# Covering a helix, a strand and a loop on acyl-CoA thioesterase 7

## The surface and the starting design

The surface at issue combines three elements of the target: a helix with a greasy face and a basic end, the exposed edge of a strand, and a loop that carries both hydrophobic and charged residues. The target is acyl-CoA thioesterase 7 from a clupeocephalan fish, and the binder is a minibinder of 91 residues. Everything reported here, structures and outcomes alike, is computed rather than measured.

Target sequence: QAPSSLRLLLSPLSLRLHRVTMKLMDEVAGIVAARHCKTNIVTASVDAINFHRKIKKGCVITVSGRMTFTSNKSIEIEVFVDADPLVEAEKGKYRAVTAFFTYISLDKENKPLLVPPLKVSEEEQKRFEEGKARYLQNKAKRLADKECQQ

Starting binder sequence: MKLIMIIKKKNSVEISMVEFDGDLSEEELRKIIEKYKRWIEERYYEAYGLLKYLYKKYSKLSEEIRKAFEELIKEAKEKVDKDEDYELEIL

In silico complex, binder last:
């Protein structure tokens, strides 16, 4: 289930290609999350979307993802979109889009389940702490918004 | 033309897609072959998927180019077949 709001984040130039790319980002992140949690999952948020460069036709586009952080009931996936021109001899691979996707693990009755903890190597520790910071910032925002709406 | 390949590794997932604007010339196909010759050690799943697709799509190629496709596809397939931590899906 692709979030409708992601379609509004892309440049109107090459709109069809950007829509397909955002759909693939959600698919990649969802597969990574589902393999880790081994449960139903839903997209909770998409954050820090950066459109670094335009994606041109004639490129192989590679969408990839990696786990960056887990809380008790959520998992964060960093997603990359790289483009590599195939027919232009002197152009190299470039990073076009990055984003962070957060998913929540659910049981059959759509209640949150515990997420298996991410095992983090020493070289991954900085990335994990950055994910923790994003998680805490988003949690603080949700609590502030909830109090305001009440 | 659009090709989507899903590559599932043990700890990660990757989807590659390519779309071309119109048909490719023999010179453009030669350039793609040359790039995948350089990339074969790191991107053999892409090579196997894309080069097979192009080989089937372009039936009237010079013998030189057909042989280059066949040899590189064979090399890519050997690497894919040896990789126990991957699943490949071509759409």
């Amino acid at each position: 289930q692709a979030p409708s709001s992601l379609r509004l984040l892309l440049s109107p130039l090459s709109l069809r290609l950007h829509r397909v790319t955002m759909k693939l980002m959600d698919e990649v992140a969802g597969i990574v999350a589902a393999r880790h949690c081994k449960t139903n999952i839903v997209t909770a948020s998409v954050d820090a979307i950066n459109f670094h460069r335009k994606i041109k036709k004639g490129c192989v586009i590679t969408v990839s993802g990696r786990m960056t952080f887990t809380s008790n009931k959520s998992i964060e996936i960093e997603v990359f979109v790289d483009a590599d021109p195939l027919v232009e001899a002197e152009k190299g691979k470039y990073r076009a889009v990055t984003a962070f996707f957060t998913y929540i693990s659910l049981d059959k009755e759509n209640k949150p389940l515990l997420v298996p903890p991410l095992k983090v190597s020493e070289e991954e520790q900085k990335r994990f702490e950055e994910g923790k910071a994003r998680y805490l910032q988003n949690k603080a925002k949700r609590l502030a918004d909830k109090e305001c709406q009440q | 033309m659009k090709l989507i390949m899903i590559i599932k590794k043990k700890n990660s997932v990757e989807i590659s897609m390519v779309e071309f604007d119109g048909d490719l010339s023999e010179e453009e196909l030669r350039k793609i072959i040359e790039k995948y010759k350089r990339w074969i050690e790191e991107r053999y799943y892409e090579a196997y998927g894309l080069l097979k697709y192009l080989y089937k799509k372009y039936s009237k190629l010079s013998e030189e180019i057909r042989k280059a496709f066949e040899e590189l596809i064979k090399e890519a397939k050997e690497k894919v077949d040896k990789d126990e931590d991957y699943e490949l899906e071509i759409l």

In the starting model, a strand of the binder lies along the target's edge strand. Val13, Ile15 and Met17 of the binder pair through their backbones with the target's Gly65, Val63 and Ile61. Their side chains turn towards the target's helix, where Val13 meets Ile31 and Val32, Ile15 meets Leu24 and Val28, and Met17 meets Val20 and Leu24. The binder's first helix covers the target's loop, with Ile32 against Leu86 and Val87. Nearby, Arg43 of the binder forms a salt bridge with the target's Asp84. Each design below is compared with the best one so far, called the reference.

## Tryptophan in place of Ser16

Tryptophan in place of Ser16 is worth a look, because it is predicted to impair binding to the target. Ser16 lies in the binder's pairing strand and hydrogen-bonds to the target's Thr62. Tryptophan keeps that bond and adds packing against the target's Val60 and Thr62, yet the neighbouring Val13 loses its backbone pairing with the target's Gly65. The likely reason is size: so large a side chain may disturb the strand around it. The starting design remains the reference.

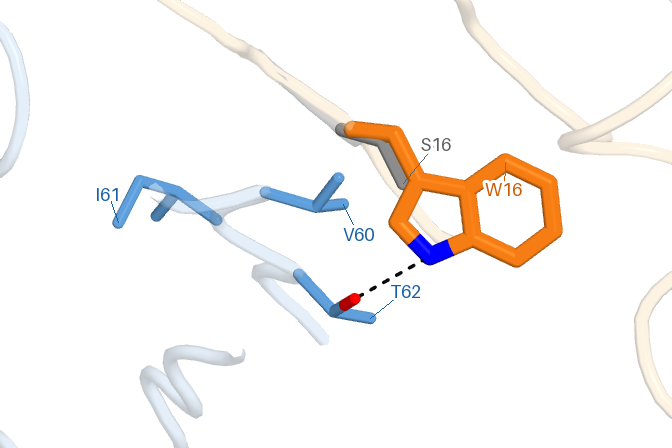
Close-up of tryptophan (orange) in place of Ser16 (gray), with the target's Val60, Ile61 and Thr62 in blue. In every panel, a dashed line is a polar contact in that particular model; the text goes by what most predictions agree on, which may be fewer bonds.

## Arginine in place of Val18

Note: arginine in place of Val18 is expected to weaken the complex with the target. Val18, at the end of the same strand, rests on the target's Val60. Arginine still touches Val60 and also hydrogen-bonds to the backbone of the target's Gly58, while Lys35 of the binder gains a salt bridge with the target's Asp84. Against this, Ile15 loses the target's Leu24, Met17 loses Val20, and Glu19 loses its backbone pairing with Gly58. Perhaps a charged side chain is a poor exchange for a greasy one beside Val60. The reference is unchanged.

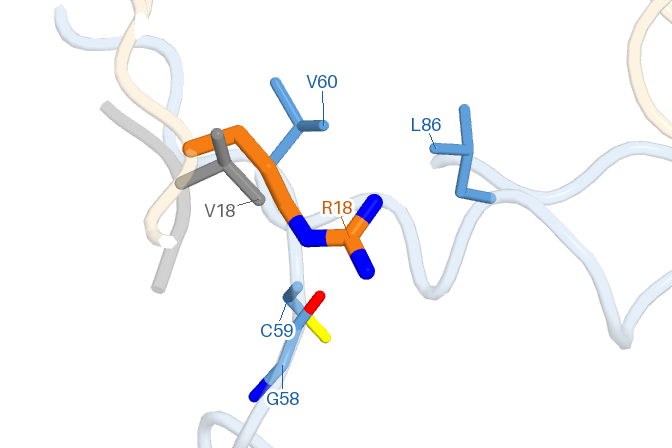
Close-up of arginine in place of Val18, with the target's Gly58, Cys59, Val60 and Leu86.

## Valine in place of Ile15, glutamate in place of Gly22

Upon placing valine in place of Ile15 and glutamate in place of Gly22, the complex with the target is predicted to form more readily. Ile15 packs on the target's Leu24 and Val28; the smaller valine keeps Val28 and the backbone pairing with Val63 but gives up Leu24. Residue 22, in the loop before the binder's helix, has no steady target contact before or after. Elsewhere, Asn11 gains backbone pairing with the target's Met67, and Lys8 and Ser12 settle against Arg35 and Arg66, although Glu19 loses its salt bridge with Arg16. The slimmer side chain may let the strand lie better, but the two changes are not separated. Both are carried forward in the new reference.

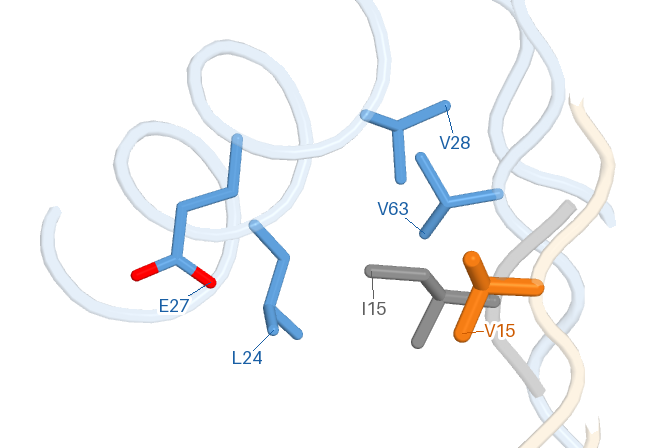
Close-up of valine in place of Ile15, with the target's Leu24, Glu27, Val28 and Val63.

## Lysine in place of Glu14, glutamate in place of Asp21, aspartate in place of Tyr36

With lysine in place of Glu14, glutamate in place of Asp21 and aspartate in place of Tyr36, the interface with the target is predicted to become neither appreciably stronger nor weaker. At position 14, lysine packs on the target's Thr62 and Ser64 just as glutamate does. Glutamate at 21 loses most of the salt bridge that aspartate makes with the target's Lys57, and aspartate at 36 abandons Leu86, as expected of a small charged group replacing an aromatic ring. Trp39 and Glu46 of the binder pick up contacts with Val60 and Thr62, which may offset these losses. The reference stays as it is.

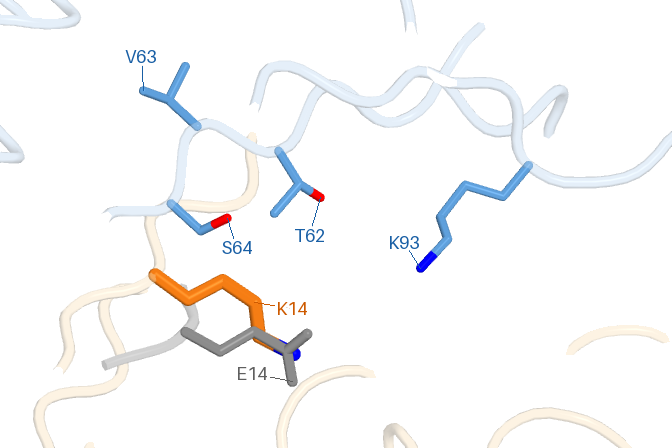
Close-up of lysine in place of Glu14, with the target's Thr62, Val63, Ser64 and Lys93.

## Asparagine in place of Val13, isoleucine in place of Met17, lysine in place of Arg43

It seems that the variant with asparagine in place of Val13, isoleucine in place of Met17 and lysine in place of Arg43 binds the target far less strongly than the reference, as far as prediction goes. Val13 packs on the target's Val28, Ile31 and Val32 and pairs with Gly65; asparagine hardly reaches any of them. Isoleucine at 17 keeps the target's Leu24 but loses the backbone pairing with Ile61. Lysine at 43 preserves the salt bridge with Asp84. The binder also shifts on the target. Polar asparagine is an unlikely partner for that greasy patch, but the design cannot say which change costs most. None is kept.

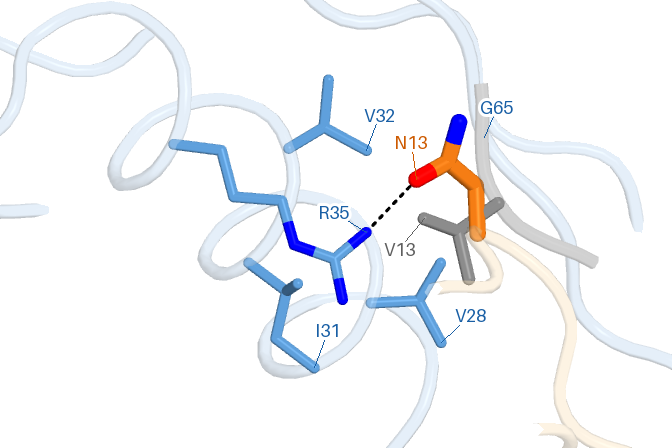
Close-up of asparagine in place of Val13, with the target's Val28, Ile31, Val32, Arg35 and Gly65.

## Alanine in place of Ile32

What alanine in place of Ile32 does to predicted binding is strengthen it. Ile32 sits on the binder's first helix, against the target's Leu86 and Val87. Alanine retains only Val87, but Val18 now reaches Leu86, Phe20 reaches Gly58 and Met17 reaches Ile61. The small side chain may make room for these neighbours, and that would outweigh the lost salt bridge between the binder's Asp21 and the target's Lys57. Alanine at 32 joins the reference.

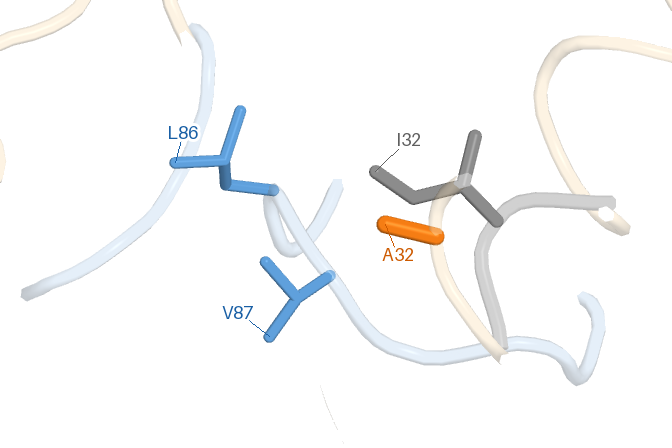
Close-up of alanine in place of Ile32, with the target's Leu86 and Val87.

## Isoleucine in place of Met17

Isoleucine in place of Met17 is worth a look on its own, because it is predicted to impair binding to the target severely. Methionine here touches the target's Leu15, Leu24 and Ile61. Isoleucine keeps Leu24 and the backbone pairing with Ile61, but its side chain no longer packs on Leu15 or Ile61. Both residues are hydrophobic, so the difference probably lies in methionine's longer reach. The reference keeps Met17.

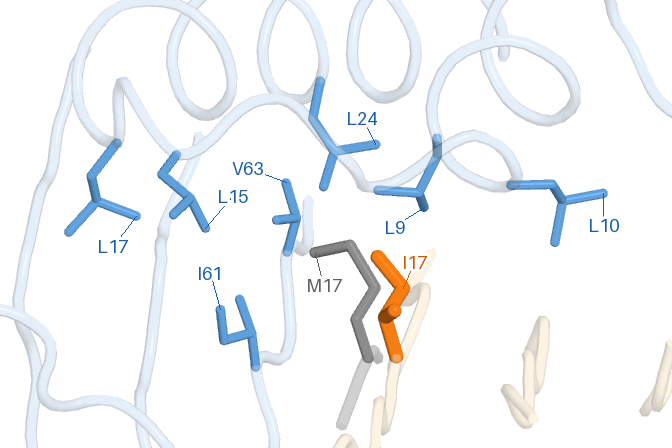
Close-up of isoleucine in place of Met17, with the target's Leu15, Leu24, Ile61 and Val63 among the residues drawn.

## Threonine in place of Val13

Note: threonine in place of Val13 is expected to weaken the complex with the target by a large margin. The two side chains are similar in size, yet threonine makes only faint contact with the target's Val32 and loses Val28 and Ile31. The pose moves, and the backbone bonds from Lys9 to the target's Arg35 and from Asn11 to Met67 disappear. Threonine's polar hydroxyl is the plausible culprit in so greasy a setting. Val13 stays in the reference.

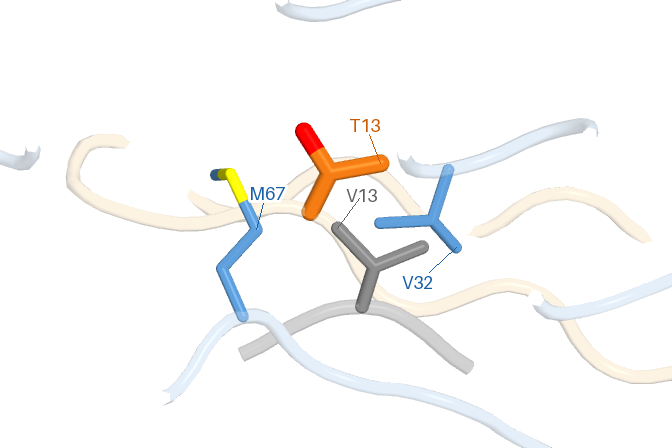
Close-up of threonine in place of Val13, the old binder laid onto the new pose, with the target's Val32 and Met67.

## Isoleucine in place of Leu88

Upon placing isoleucine in place of Leu88, the complex with the target is predicted to form far less readily. Leu88 lies in the binder's last strand and has no steady contact with the target, and neither does isoleucine. The pose nevertheless shifts: Val18 loses the target's Leu86, and Tyr36 loses its hydrogen bond to that residue's backbone. The contacts do not explain why so mild a change should matter so much. It is not carried forward.

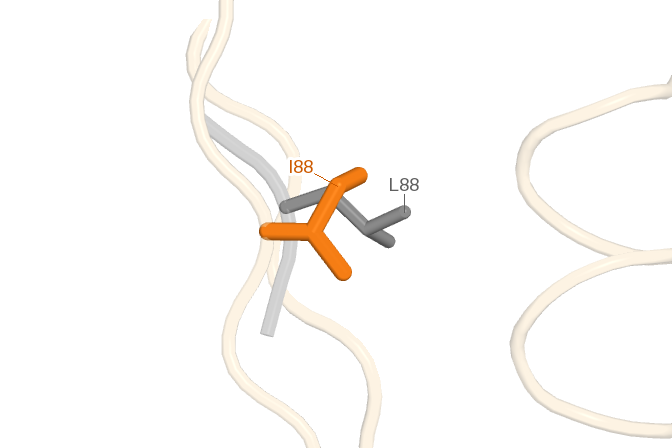
Close-up of isoleucine in place of Leu88, where no target residue is close enough to be drawn.

## Phenylalanine in place of Glu89

With phenylalanine in place of Glu89, the interface with the target is predicted to become much weaker. This position, next to the last, is also without steady target contact in either form. Again the binder shifts, and Lys9 loses its backbone bond to the target's Arg35 while Val18 loses Leu86. New packing by Glu14, Met17 and Asp21 does not compensate. Nothing at the site itself accounts for the result, and the reference stands.

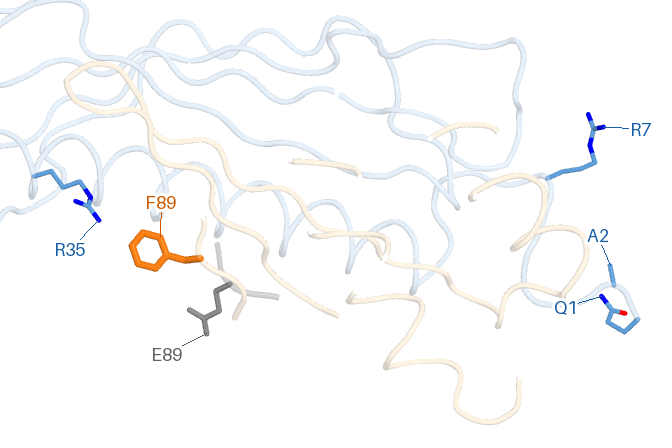
Close-up of phenylalanine in place of Glu89, with the target's Gln1, Ala2, Arg7 and Arg35.

## Proline in place of Lys35

It seems that the variant with proline in place of Lys35 binds the target far less strongly than the reference, according to the models. Lys35, on the binder's first helix, forms a salt bridge with the target's Asp84 and hydrogen-bonds to the backbone of Pro85 and Glu88. With proline, the modelling no longer settles on a trustworthy placement of the binder. Proline has no charge with which to replace these bonds, which probably contributes. Lys35 is retained.

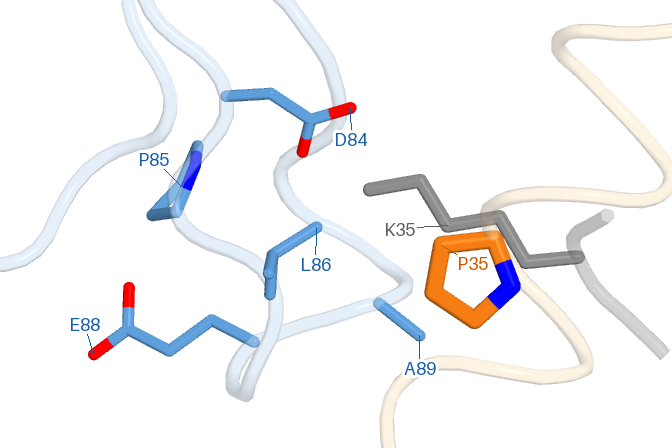
Close-up of proline in place of Lys35, with the target's Asp84, Pro85, Leu86, Glu88 and Ala89.

## Isoleucine in place of Met17, leucine in place of Phe69

What isoleucine in place of Met17 and leucine in place of Phe69 do together to predicted binding is weaken it greatly. Phe69 belongs to the binder's third helix and does not touch the target. The model gives no dependable placement, so the new contacts cannot be read. Isoleucine at 17 is already costly by itself, which may be explanation enough; what leucine at 69 adds is unknown. Neither change enters the reference.

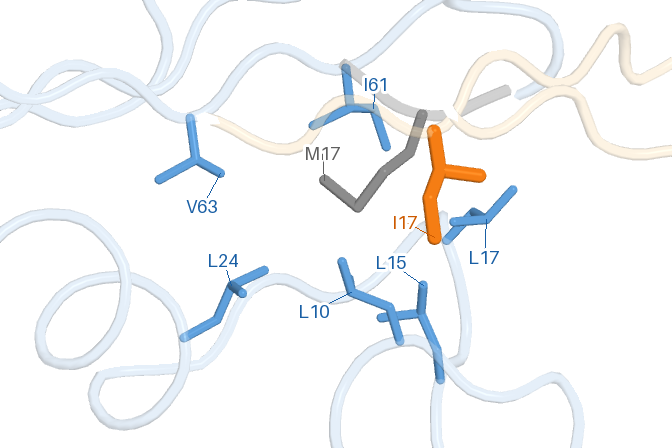
Close-up of isoleucine in place of Met17, laid onto the earlier design's pose, with the target's Leu15, Leu24, Ile61 and Val63 among the residues drawn.

## Tyrosine in place of Arg38

Tyrosine in place of Arg38 is worth a look, because it is predicted to impair binding to the target strongly. Arg38, on the outer part of the first helix, only grazes the target's Ala89, and tyrosine does the same. The pose shifts, however: Glu14 gains a salt bridge with the target's Lys93, while Val18 and Tyr36 lose their contacts with Leu86. The local contacts leave the size of the drop unexplained. Arg38 stays.

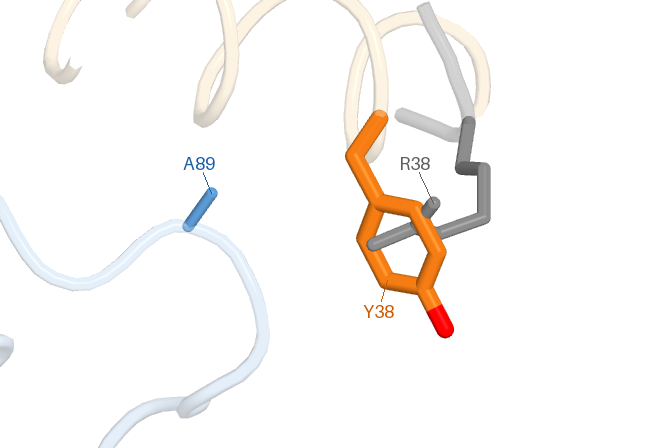
Close-up of tyrosine in place of Arg38, with the target's Ala89.

## Alanine in place of Val15, tyrosine in place of Arg43

Note: alanine in place of Val15 with tyrosine in place of Arg43 is expected to weaken the complex with the target greatly. Val15 packs on the target's Leu10 and Val28 and pairs with Val63, while Arg43 lies near the like-charged Lys93. Once both are changed, no reliable placement emerges. Alanine may be too small to fill the space beside Val28, but the two changes are not told apart. The reference keeps Val15 and Arg43.

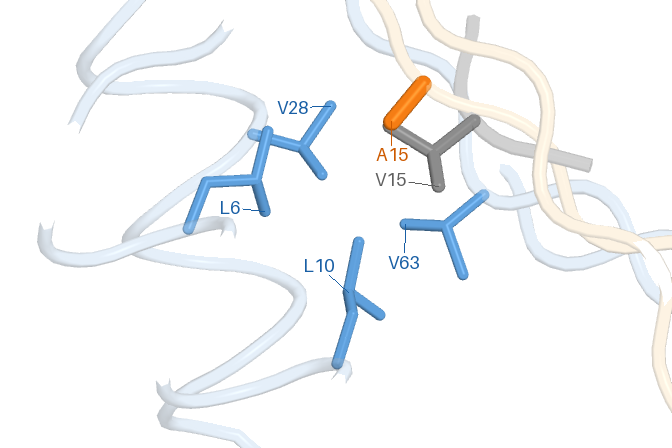
Close-up of alanine in place of Val15, laid onto the earlier design's pose, with the target's Leu6, Leu10, Val28 and Val63.

## Arginine in place of Ile6, asparagine in place of Val13, leucine in place of Tyr36

Upon placing arginine in place of Ile6, asparagine in place of Val13 and leucine in place of Tyr36, the complex with the target is predicted to form more readily. The binder takes up a shifted pose. Arginine at 6 forms a salt bridge with the target's Glu27, and leucine at 36 packs on Leu86, where tyrosine had bonded to the backbone. Asparagine at 13 leaves the greasy patch and lies beside Arg35, His36 and Met67, a more polar setting that probably suits it better. Ser12 and Glu14 gain backbone bonds to Arg35. The credit belongs to the set, not to any one member, and all three changes enter the reference.

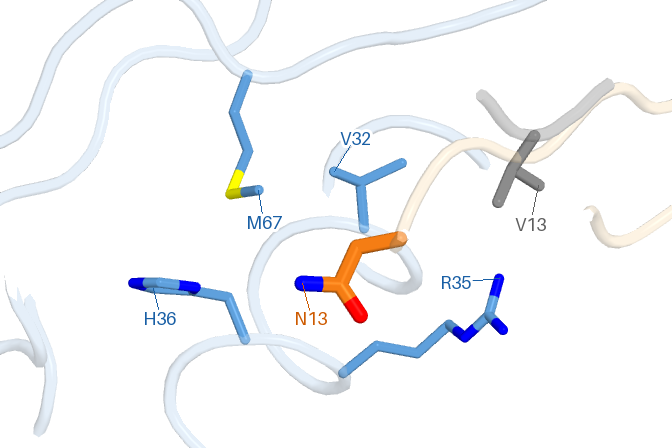
Close-up of asparagine in place of Val13, the old binder laid onto the new pose, with the target's Val32, Arg35, His36 and Met67.

## Tyrosine in place of Glu19

With tyrosine in place of Glu19, the interface with the target is predicted to become stronger. In the shifted pose, Glu19 pairs through its backbone with the target's Ile61 and packs on Leu24. Tyrosine keeps both contacts and adds packing on Ile61 and Val63. Arginine at 6 loses its contacts with the target's Glu27 and Ile31, yet the balance remains favourable, presumably because a broad aromatic ring suits this hydrophobic patch better than a charged carboxylate. Tyr19 joins the reference.

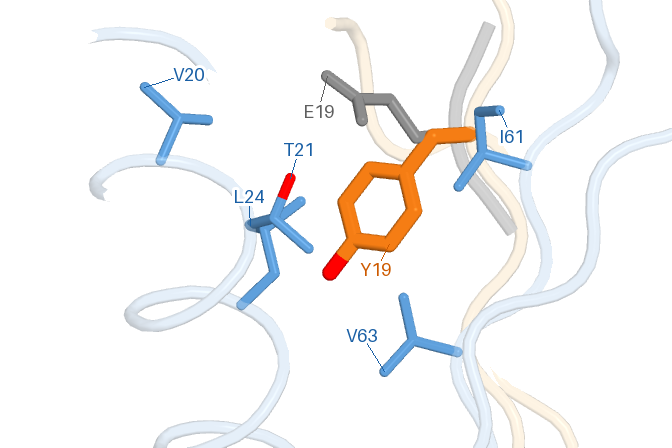
Close-up of tyrosine in place of Glu19, with the target's Val20, Thr21, Leu24, Ile61 and Val63.

## Glutamine in place of Glu14

It seems that the variant with glutamine in place of Glu14 binds the target about as strongly as the reference, by prediction. Glu14 bonds through its backbone to the target's Arg35 and packs on Arg66, and glutamine does both. The side chain's charge apparently counts for little here. Glu14 is kept.

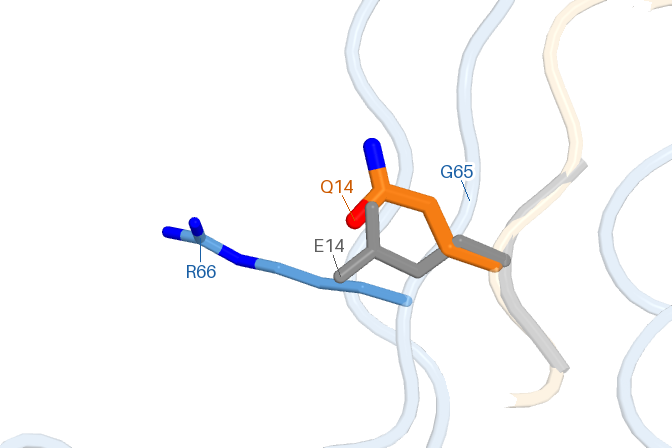
Close-up of glutamine in place of Glu14, with the target's Gly65 and Arg66.

## The best design and what this target wants

The best design is therefore the one that carries Arg6, Asn13, Val15, Tyr19, Glu22, Ala32 and Leu36, and it is predicted to bind far better than the starting design.

Final binder sequence: MKLIMRIKKKNSNEVSMVYFDEDLSEEELRKAIEKLKRWIEERYYEAYGLLKYLYKKYSKLSEEIRKAFEELIKEAKEKVDKDEDYELEIL

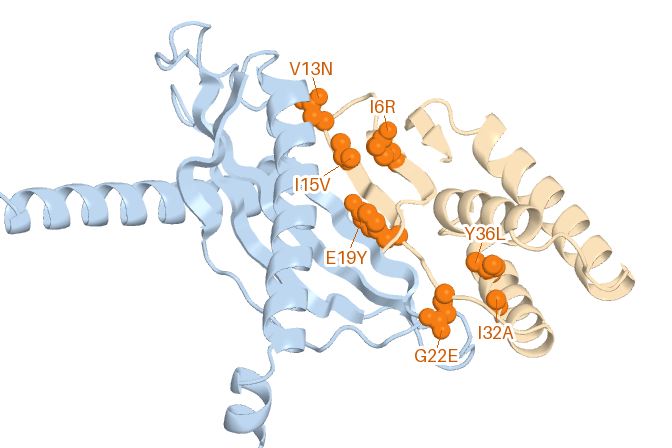
The whole final complex, with the target in pale blue, the binder in pale orange and the side chains that differ from the start as orange spheres.

The predictions favour a binder strand that pairs with the target's edge strand and turns hydrophobic side chains towards its helix. In the final model, Val15, Met17 and Tyr19 do this work, pairing with the target's Gly65, Val63 and Ile61. Position 17 calls for methionine: isoleucine fails alone and in both combinations tried. Position 19 gains from an aromatic ring. Valine serves at 15, while the case against alanine there is clouded by a second change.

Position 13 depends on the pose. Against the target's Val28, Ile31 and Val32, valine is preferred to threonine; beside Arg35 and His36, asparagine is acceptable, at least in the company of the changes made with it. Position 14 tolerates glutamine, and probably lysine, with little effect.

On the binder's helix, a small residue at 32 and a hydrophobic one at 36 suit the target's Leu86, though the leucine at 36 is never tested alone. Lys35 should keep its positive charge for Asp84 and its bonds to the loop's backbone; proline there is best avoided. Arg43 also reaches Asp84, but its own contribution is not isolated.

The predictions also advise against bulk at 16 and charge at 18, though both were tried only in the starting pose. Finally, they counsel caution at Arg38, Leu88 and Glu89, where replacements are costly for reasons the contacts do not reveal.